Designing a nanobody against a CRM domain-containing protein

The surface covered by this nanobody spans helices, strands and loops, and mixes hydrophobic, polar and charged side chains. It belongs to a CRM domain-containing protein from Bacilli, and the sequence shown may be just one domain of it.

Target sequence: MLTGKQKRHLRALAHHLDPVFQVGKGGSNEHLIRHINEAIEKRELLKVSVLNNCMEEPRDIAAELAEGTDADIVQVIGKTIVLYKESKDHKTIELP

Starting nanobody: QVQLVESGGGLVQPGGSLRLSCAASGFDFEEKAMNWVRQPPGKGLEWVSGISAFEGYTTYADSVEGRFTIIRDNDKKMVYLQMTSLKTEDTAVYYCARYGGYGGDNGFKHEGQGTQVTVSS

Backbone model:
Amino acid sequence: MLTGKQKRHLRALAHHLDPVFQVGKGGSNEHLIRHINEAIEKRELLKVSVLNNCMEEPRDIAAELAEGTDADIVQVIGKTIVLYKESKDHKTIELP
Amino acid sequence: QVQLVESGGGLVQPGGSLRLSCAASGFDFEEKAMNWVRQPPGKGLEWVSGISAFEGYTTYADSVEGRFTIIRDNDKKMVYLQMTSLKTEDTAVYYCARYGGYGGDNGFKHEGQGTQVTVSS
């Protein structure tokens, strides 16, 4: 579980990141979760955008994605979700 | 400077097919999710399809799923939209777009002139 200090550090790093995934009307699913797992292993920190045609709340989507990828939720602001997971093979982010 | 140049539009009959192209330059194309959006006559922008950075996870609006396919070619810095089973409702100007940032309307940013698709008998 990330500390408050660790989350602040990750939010600062994520500020300029663009979303790499979009979630539409279908919400989260196994295919999206698999792709996030592949991407987050290389990136550790990434953003997901929840599109306007998605009927689920962004916080609920974030919980589903985080559970499916075993990632930490760093931030949910509006329609944007920030996820973090320490990479096994490509660690680049040092947490305080 | 960022440039997105759309092409491949035209006039087709219902049931027809078209392939739209988007040539990208001036940014790290491989690292950006790419999208197609469209503007029907007299209406606002409507999201059509998206493809994630790198390995290309694809998403589609319900209205086009099963008929349209988004494809990216990172080596050529191109995004395509293969459209089949076209309907009159698909008539619009089509733009390729990047995410331009944080926003309540998903933050799509299109920089090109777009390409006209007209589906009419």

Every structure and binding effect here is computed rather than measured. Residues are numbered sequentially along each chain, not by an antibody scheme. Each variant makes replacements in the best nanobody so far, called the reference.

Do D105E and N106E together hurt or help the starting nanobody, which has no reliably modelled contacts? They help greatly, by prediction, and this variant becomes the reference. E105 rests against target N52 and hydrogen-bonds to its backbone and side chain, while E106 finds no lasting partner. Glutamate's extra reach at 105 may matter, but neither replacement is tested alone.

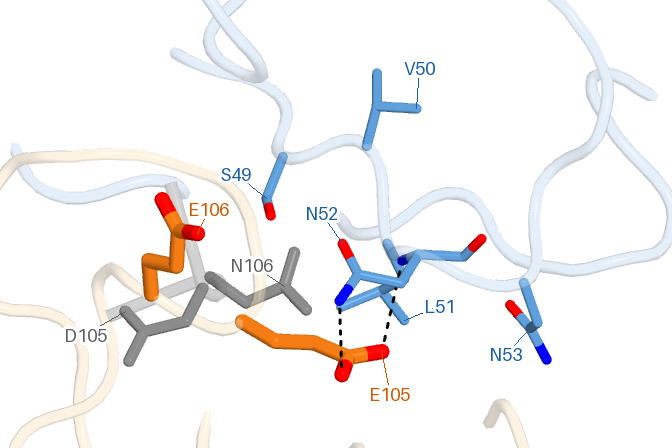
D105E and N106E near target S49 to N53, with old side chains gray, new ones orange and target residues blue. The close-ups each come from a single predicted structure, whose polar contacts are dashed; the discussion ignores those that don't recur across predictions.

Binder E31 forms a salt bridge with target R43, and binder Y99 lies against target D18, P19, Q22 and S49, hydrogen-bonding to the last two. Would an E31D, Y99D variant bind better or worse? Far worse than the reference, the prediction says, with no dependable placement. A shorter acid may fall short of R43, or losing the ring may cost packing.

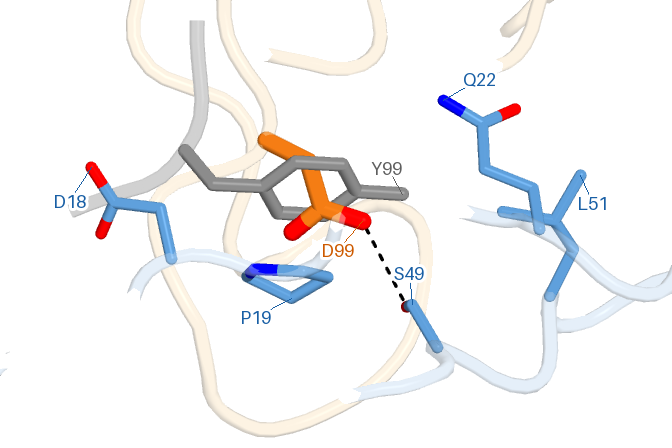
Y99D beside target D18, P19, Q22, S49 and L51.

What does G50Y do to binding, at a glycine that only grazes target Q22? It is predicted to impair binding severely, and no convincing complex forms. There is probably too little room here for an aromatic ring.

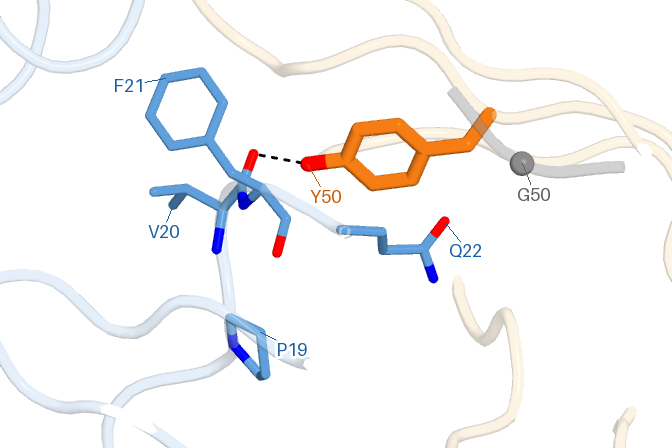
G50Y with target P19, V20, F21 and Q22.

Binder A33 sits against target V20 and Q22. Is A33I likely to hurt the interaction? No, it is expected to help, and it is carried forward. Isoleucine keeps both neighbors and adds target P19 and F21, probably covering this hydrophobic stretch more fully. Binder F54 now meets target V20, and binder T59 hydrogen-bonds to target Q22 and touches L51, although binder Y99 leaves Q22 and binder K32 loses packing with target D18.

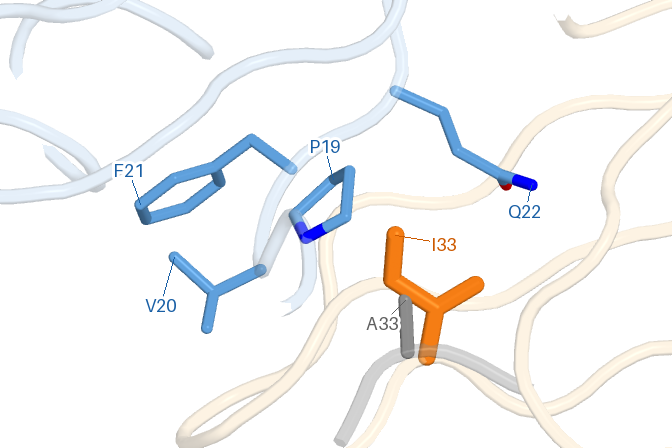
A33I with target P19, V20, F21 and Q22.

Does Y102E hurt or help, given that the tyrosine lies along target loop residues L51, N52 and N53? Neither: predicted binding is about the same, and the reference stays. E102 merely brushes target T80, while binder Y99 and the backbones of G103 and G104 gain hydrogen bonds to target S49 or T80. These may offset the lost packing, or the ring may contribute little.

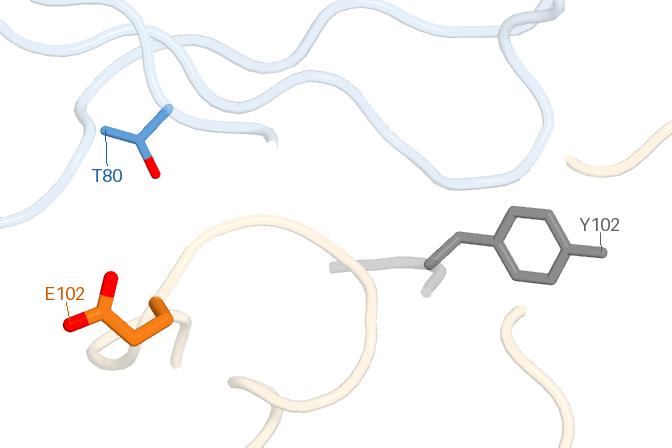
Y102E near target T80, with the old binder laid onto the new pose.

Binder Y99 now rests on target P19, and binder G103 skims target N52. Would a Y99H, G103F variant bind better or worse? Neither; it is modelled as about equal and is not kept. H99 hardly reaches P19, and F103 has no consistent contact. Neither site seems to supply much grip in this reference.

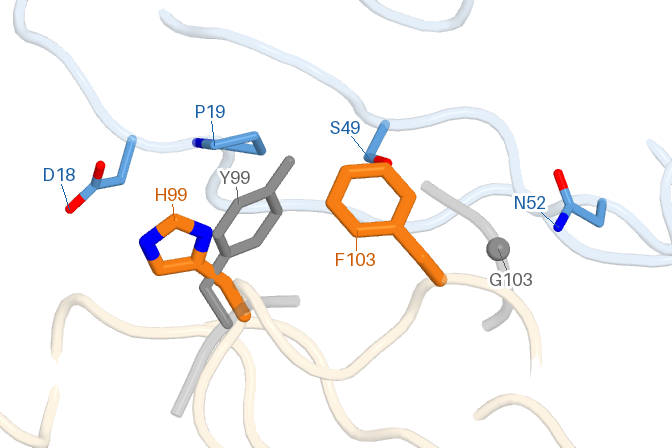
Y99H and G103F with target D18, P19, S49 and N52.

Binder A53 nestles against target V20, and their backbones share a hydrogen bond. What does A53G do? It sharply impairs predicted binding. G53 lets go of V20 and the nanobody shifts: binder S52 loses its bond to the backbone of target Q22, and binder F54 leaves target V20 and A39, while binder E55 and Y57 move onto target F21. The methyl group likely both packs and steadies a loop that glycine makes too flexible.

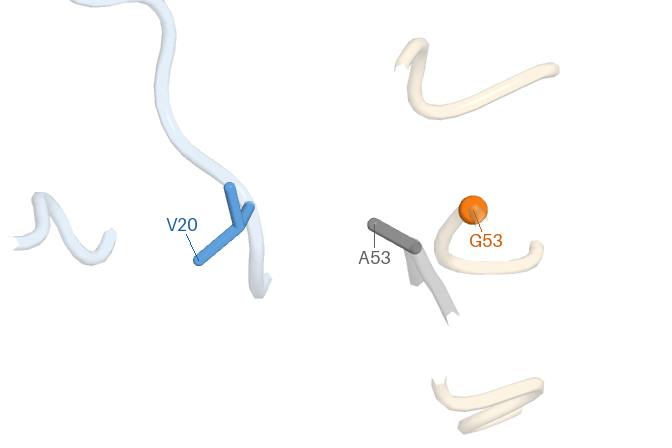
A53G beside target V20.

Binder K32 makes a salt bridge with target D18, and binder N35 hydrogen-bonds to target Q22. Are K32F and N35R likely to hurt? Yes, the computed loss is large. Both new side chains only graze those partners, and binder T59 also loses its bond to Q22. Giving up matched polar pairs is the likely cost, though each replacement's share is unknown.

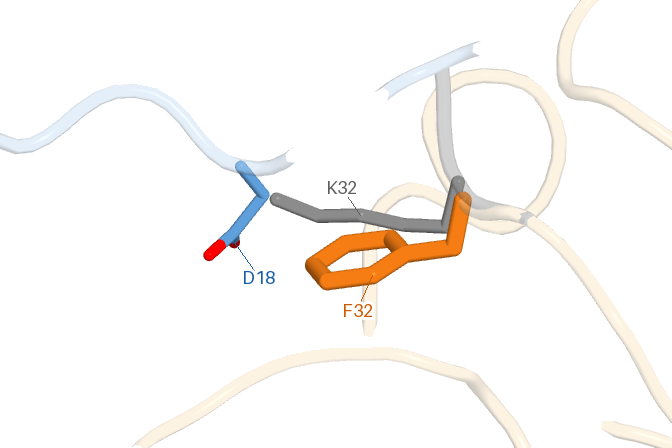
K32F beside target D18.

Binder Y57 hydrogen-bonds to target N29 and leans on the target helix at H31, L32 and H35. Does Y57H hurt or help? It hurts badly in the model. Of those contacts, H57 retains only L32. The smaller ring apparently cannot span the helix face and reach N29 as tyrosine does.

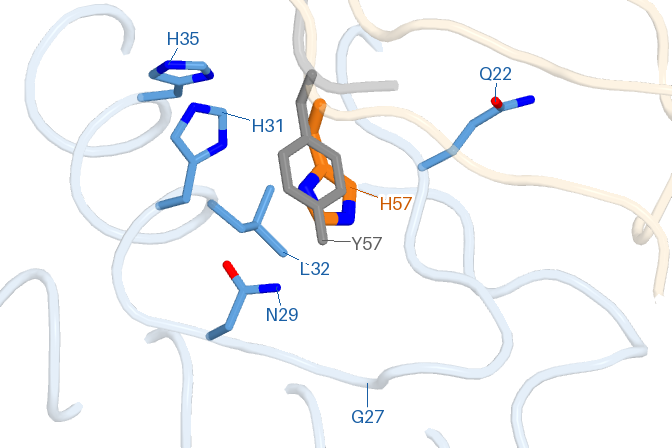
Y57H with target Q22, N29, H31, L32 and H35.

Binder G50 scarcely meets target Q22, and binder G107 has no regular partner. Would a G50A, G107N variant bind better or worse? Better than the reference, by prediction, and both replacements are kept. A50 presses against Q22, while N107 makes no lasting contact. The backbones of binder S52 and Y57 gain hydrogen bonds to Q22, as earlier bonds to it from S52 and N35 disappear, and binder F54 reaches target F21. A methyl plausibly fills a gap too small for tyrosine, but G107N may also contribute.

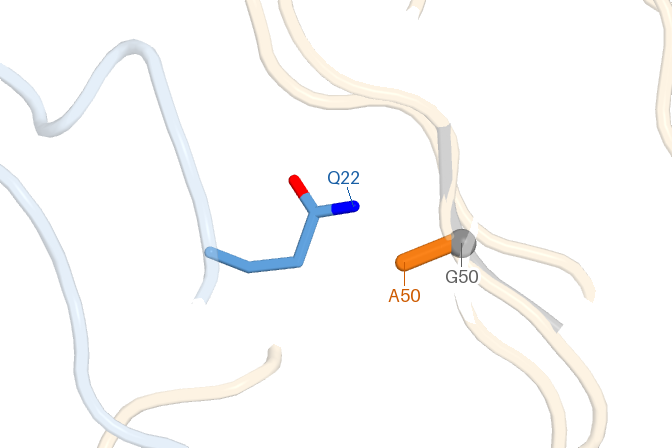
G50A beside target Q22.

What does E55G do, where the glutamate only brushes target H35? It impairs modelled binding. The G55 backbone gains a hydrogen bond to H35, so the contacts do not explain the loss. Added flexibility or the missing negative charge could be responsible.

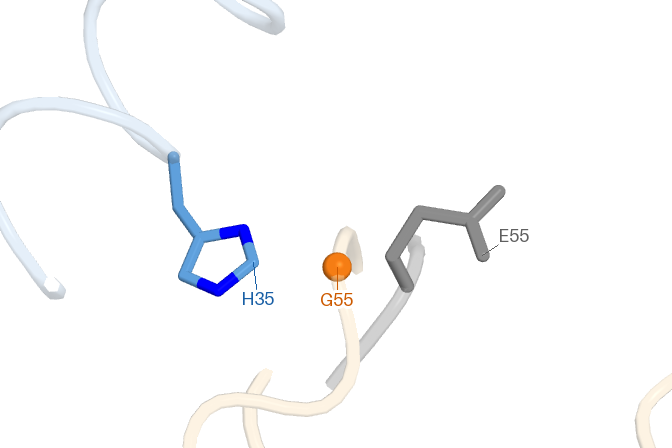
E55G beside target H35.

Binder F54 sits among target V20, F21, A39 and R43, and binder G101 just reaches target L51. Are F54Y and G101F likely to hurt? No, the predicted interaction stays about the same, and the reference is unchanged. Y54 keeps those neighbors and adds a hydrogen bond to R43, while F101 finds no stable contact. The ring at 54 probably matters more than the hydroxyl.

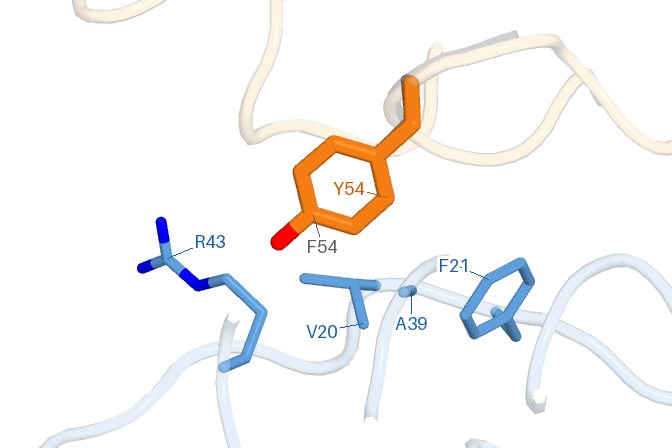
F54Y among target V20, F21, A39 and R43.

Does K32E, at the lysine paired with target D18, hurt or help? It hurts predicted binding. The salt bridge gives way to two negative charges close together, and their repulsion likely outweighs new packing between binder Y99 and target P19.

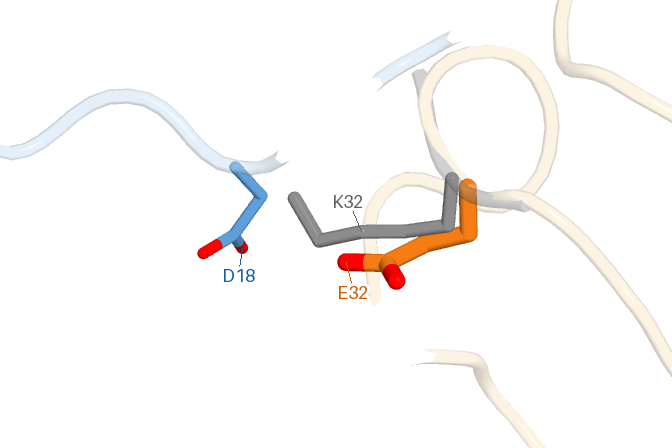
K32E beside target D18.

Would E55Y, replacing the glutamate at the edge of target H35, bind better or worse? Far worse than the reference, as computed. Y55 lies on target H35, E38 and A39, with a backbone hydrogen bond to H35. However, binder E31 loses its salt bridge to target R43, and binder F54 leaves target F21 and A39. The new ring seems to displace more valuable interactions.

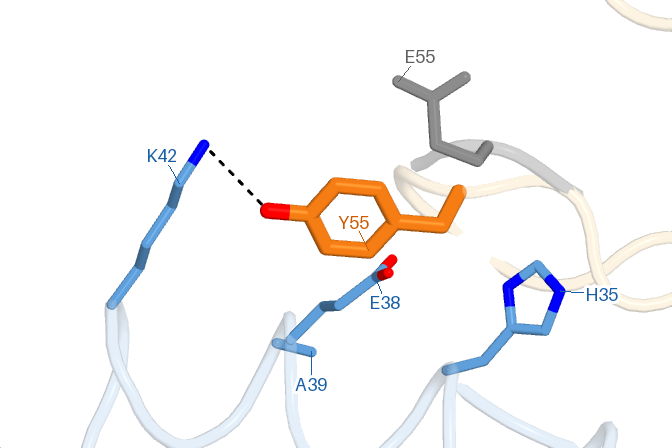
E55Y with target H35, E38, A39 and K42.

Binder Y57 links target Q22, N29 and the adjoining helix, while binder T59 touches and hydrogen-bonds to Q22. What do Y57K and T59S do? They are predicted to impair binding heavily, leaving no trustworthy pose. Losing the tyrosine is a likely cause, given Y57H, though threonine's methyl may matter too.

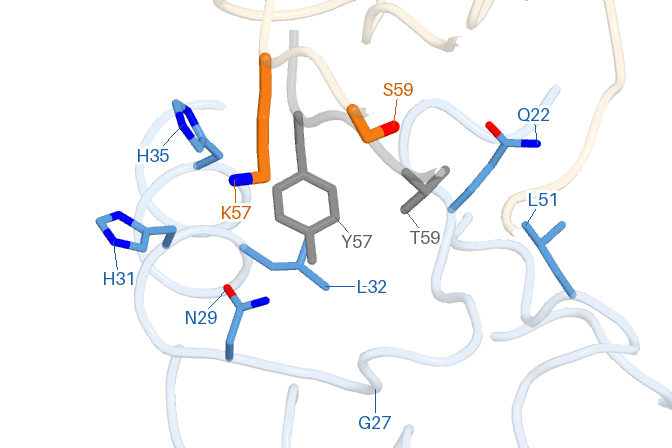
Y57K and T59S with target Q22, N29, H31, L32, H35 and L51.

Binder E31 pairs with target R43, and binder S52 tucks against target F21 while its backbone bonds to Q22. Are E31Y and S52W likely to hurt? Yes, severely, according to the model, which can no longer place the nanobody with confidence. Tyrosine cannot keep the salt bridge and tryptophan probably crowds the target strand; either could suffice.

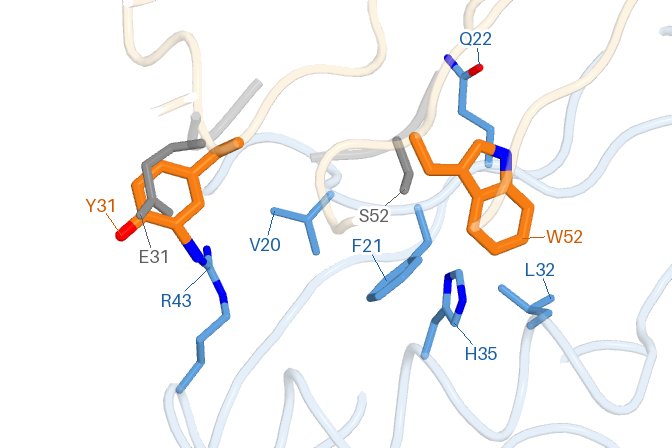
S52W and E31Y with target V20, F21, Q22, L32, H35 and R43.

Does Y102D hurt or help, now that the tyrosine only skims target S49? Neither, by prediction, so the reference stands. D102 has no persistent contact, and binder Y99 settles onto target P19 and S49. As with Y102E, the ring appears dispensable.

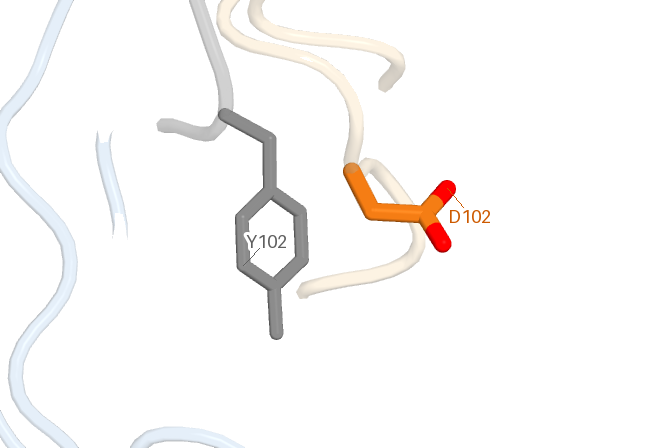
Y102D, with the old binder laid onto the new pose and no target residue near enough to draw.

The best design carries A33I, G50A, D105E, N106E and G107N. It has a confidently modelled interface and is predicted to bind far better than the start.

Final nanobody: QVQLVESGGGLVQPGGSLRLSCAASGFDFEEKIMNWVRQPPGKGLEWVSAISAFEGYTTYADSVEGRFTIIRDNDKKMVYLQMTSLKTEDTAVYYCARYGGYGGEENFKHEGQGTQVTVSS

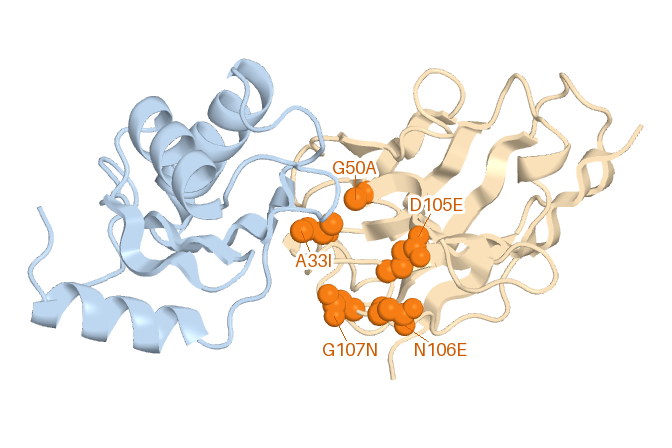
The final complex, with the target pale blue, the binder pale orange and side chains that differ from the start as orange spheres.

The predictions favor a close fit around target P19 to Q22: a branched hydrophobic side chain at binder 33, small residues at 50 and 52, alanine at 53 for packing and backbone pairing, and a hydrogen-bonding threonine at 59. They favor an aromatic ring at binder 54 among target V20, F21, A39 and R43, and tyrosine at binder 57 across target N29, H31, L32 and H35.

Complementary charges complete the modelled interface, pairing binder E31, K32 and D62 with target R43, D18 and K25, respectively. Binder D62 is untested, as is binder W47 on target L51. The glutamates at 105 and 106 arrive with a large predicted gain, though neither is among the final contacts, and position 102 tolerates acids. The predictions disfavor large rings at 50 or 55, glycine at 53 or 55, an acid at 32, and giving up the tyrosine at 57.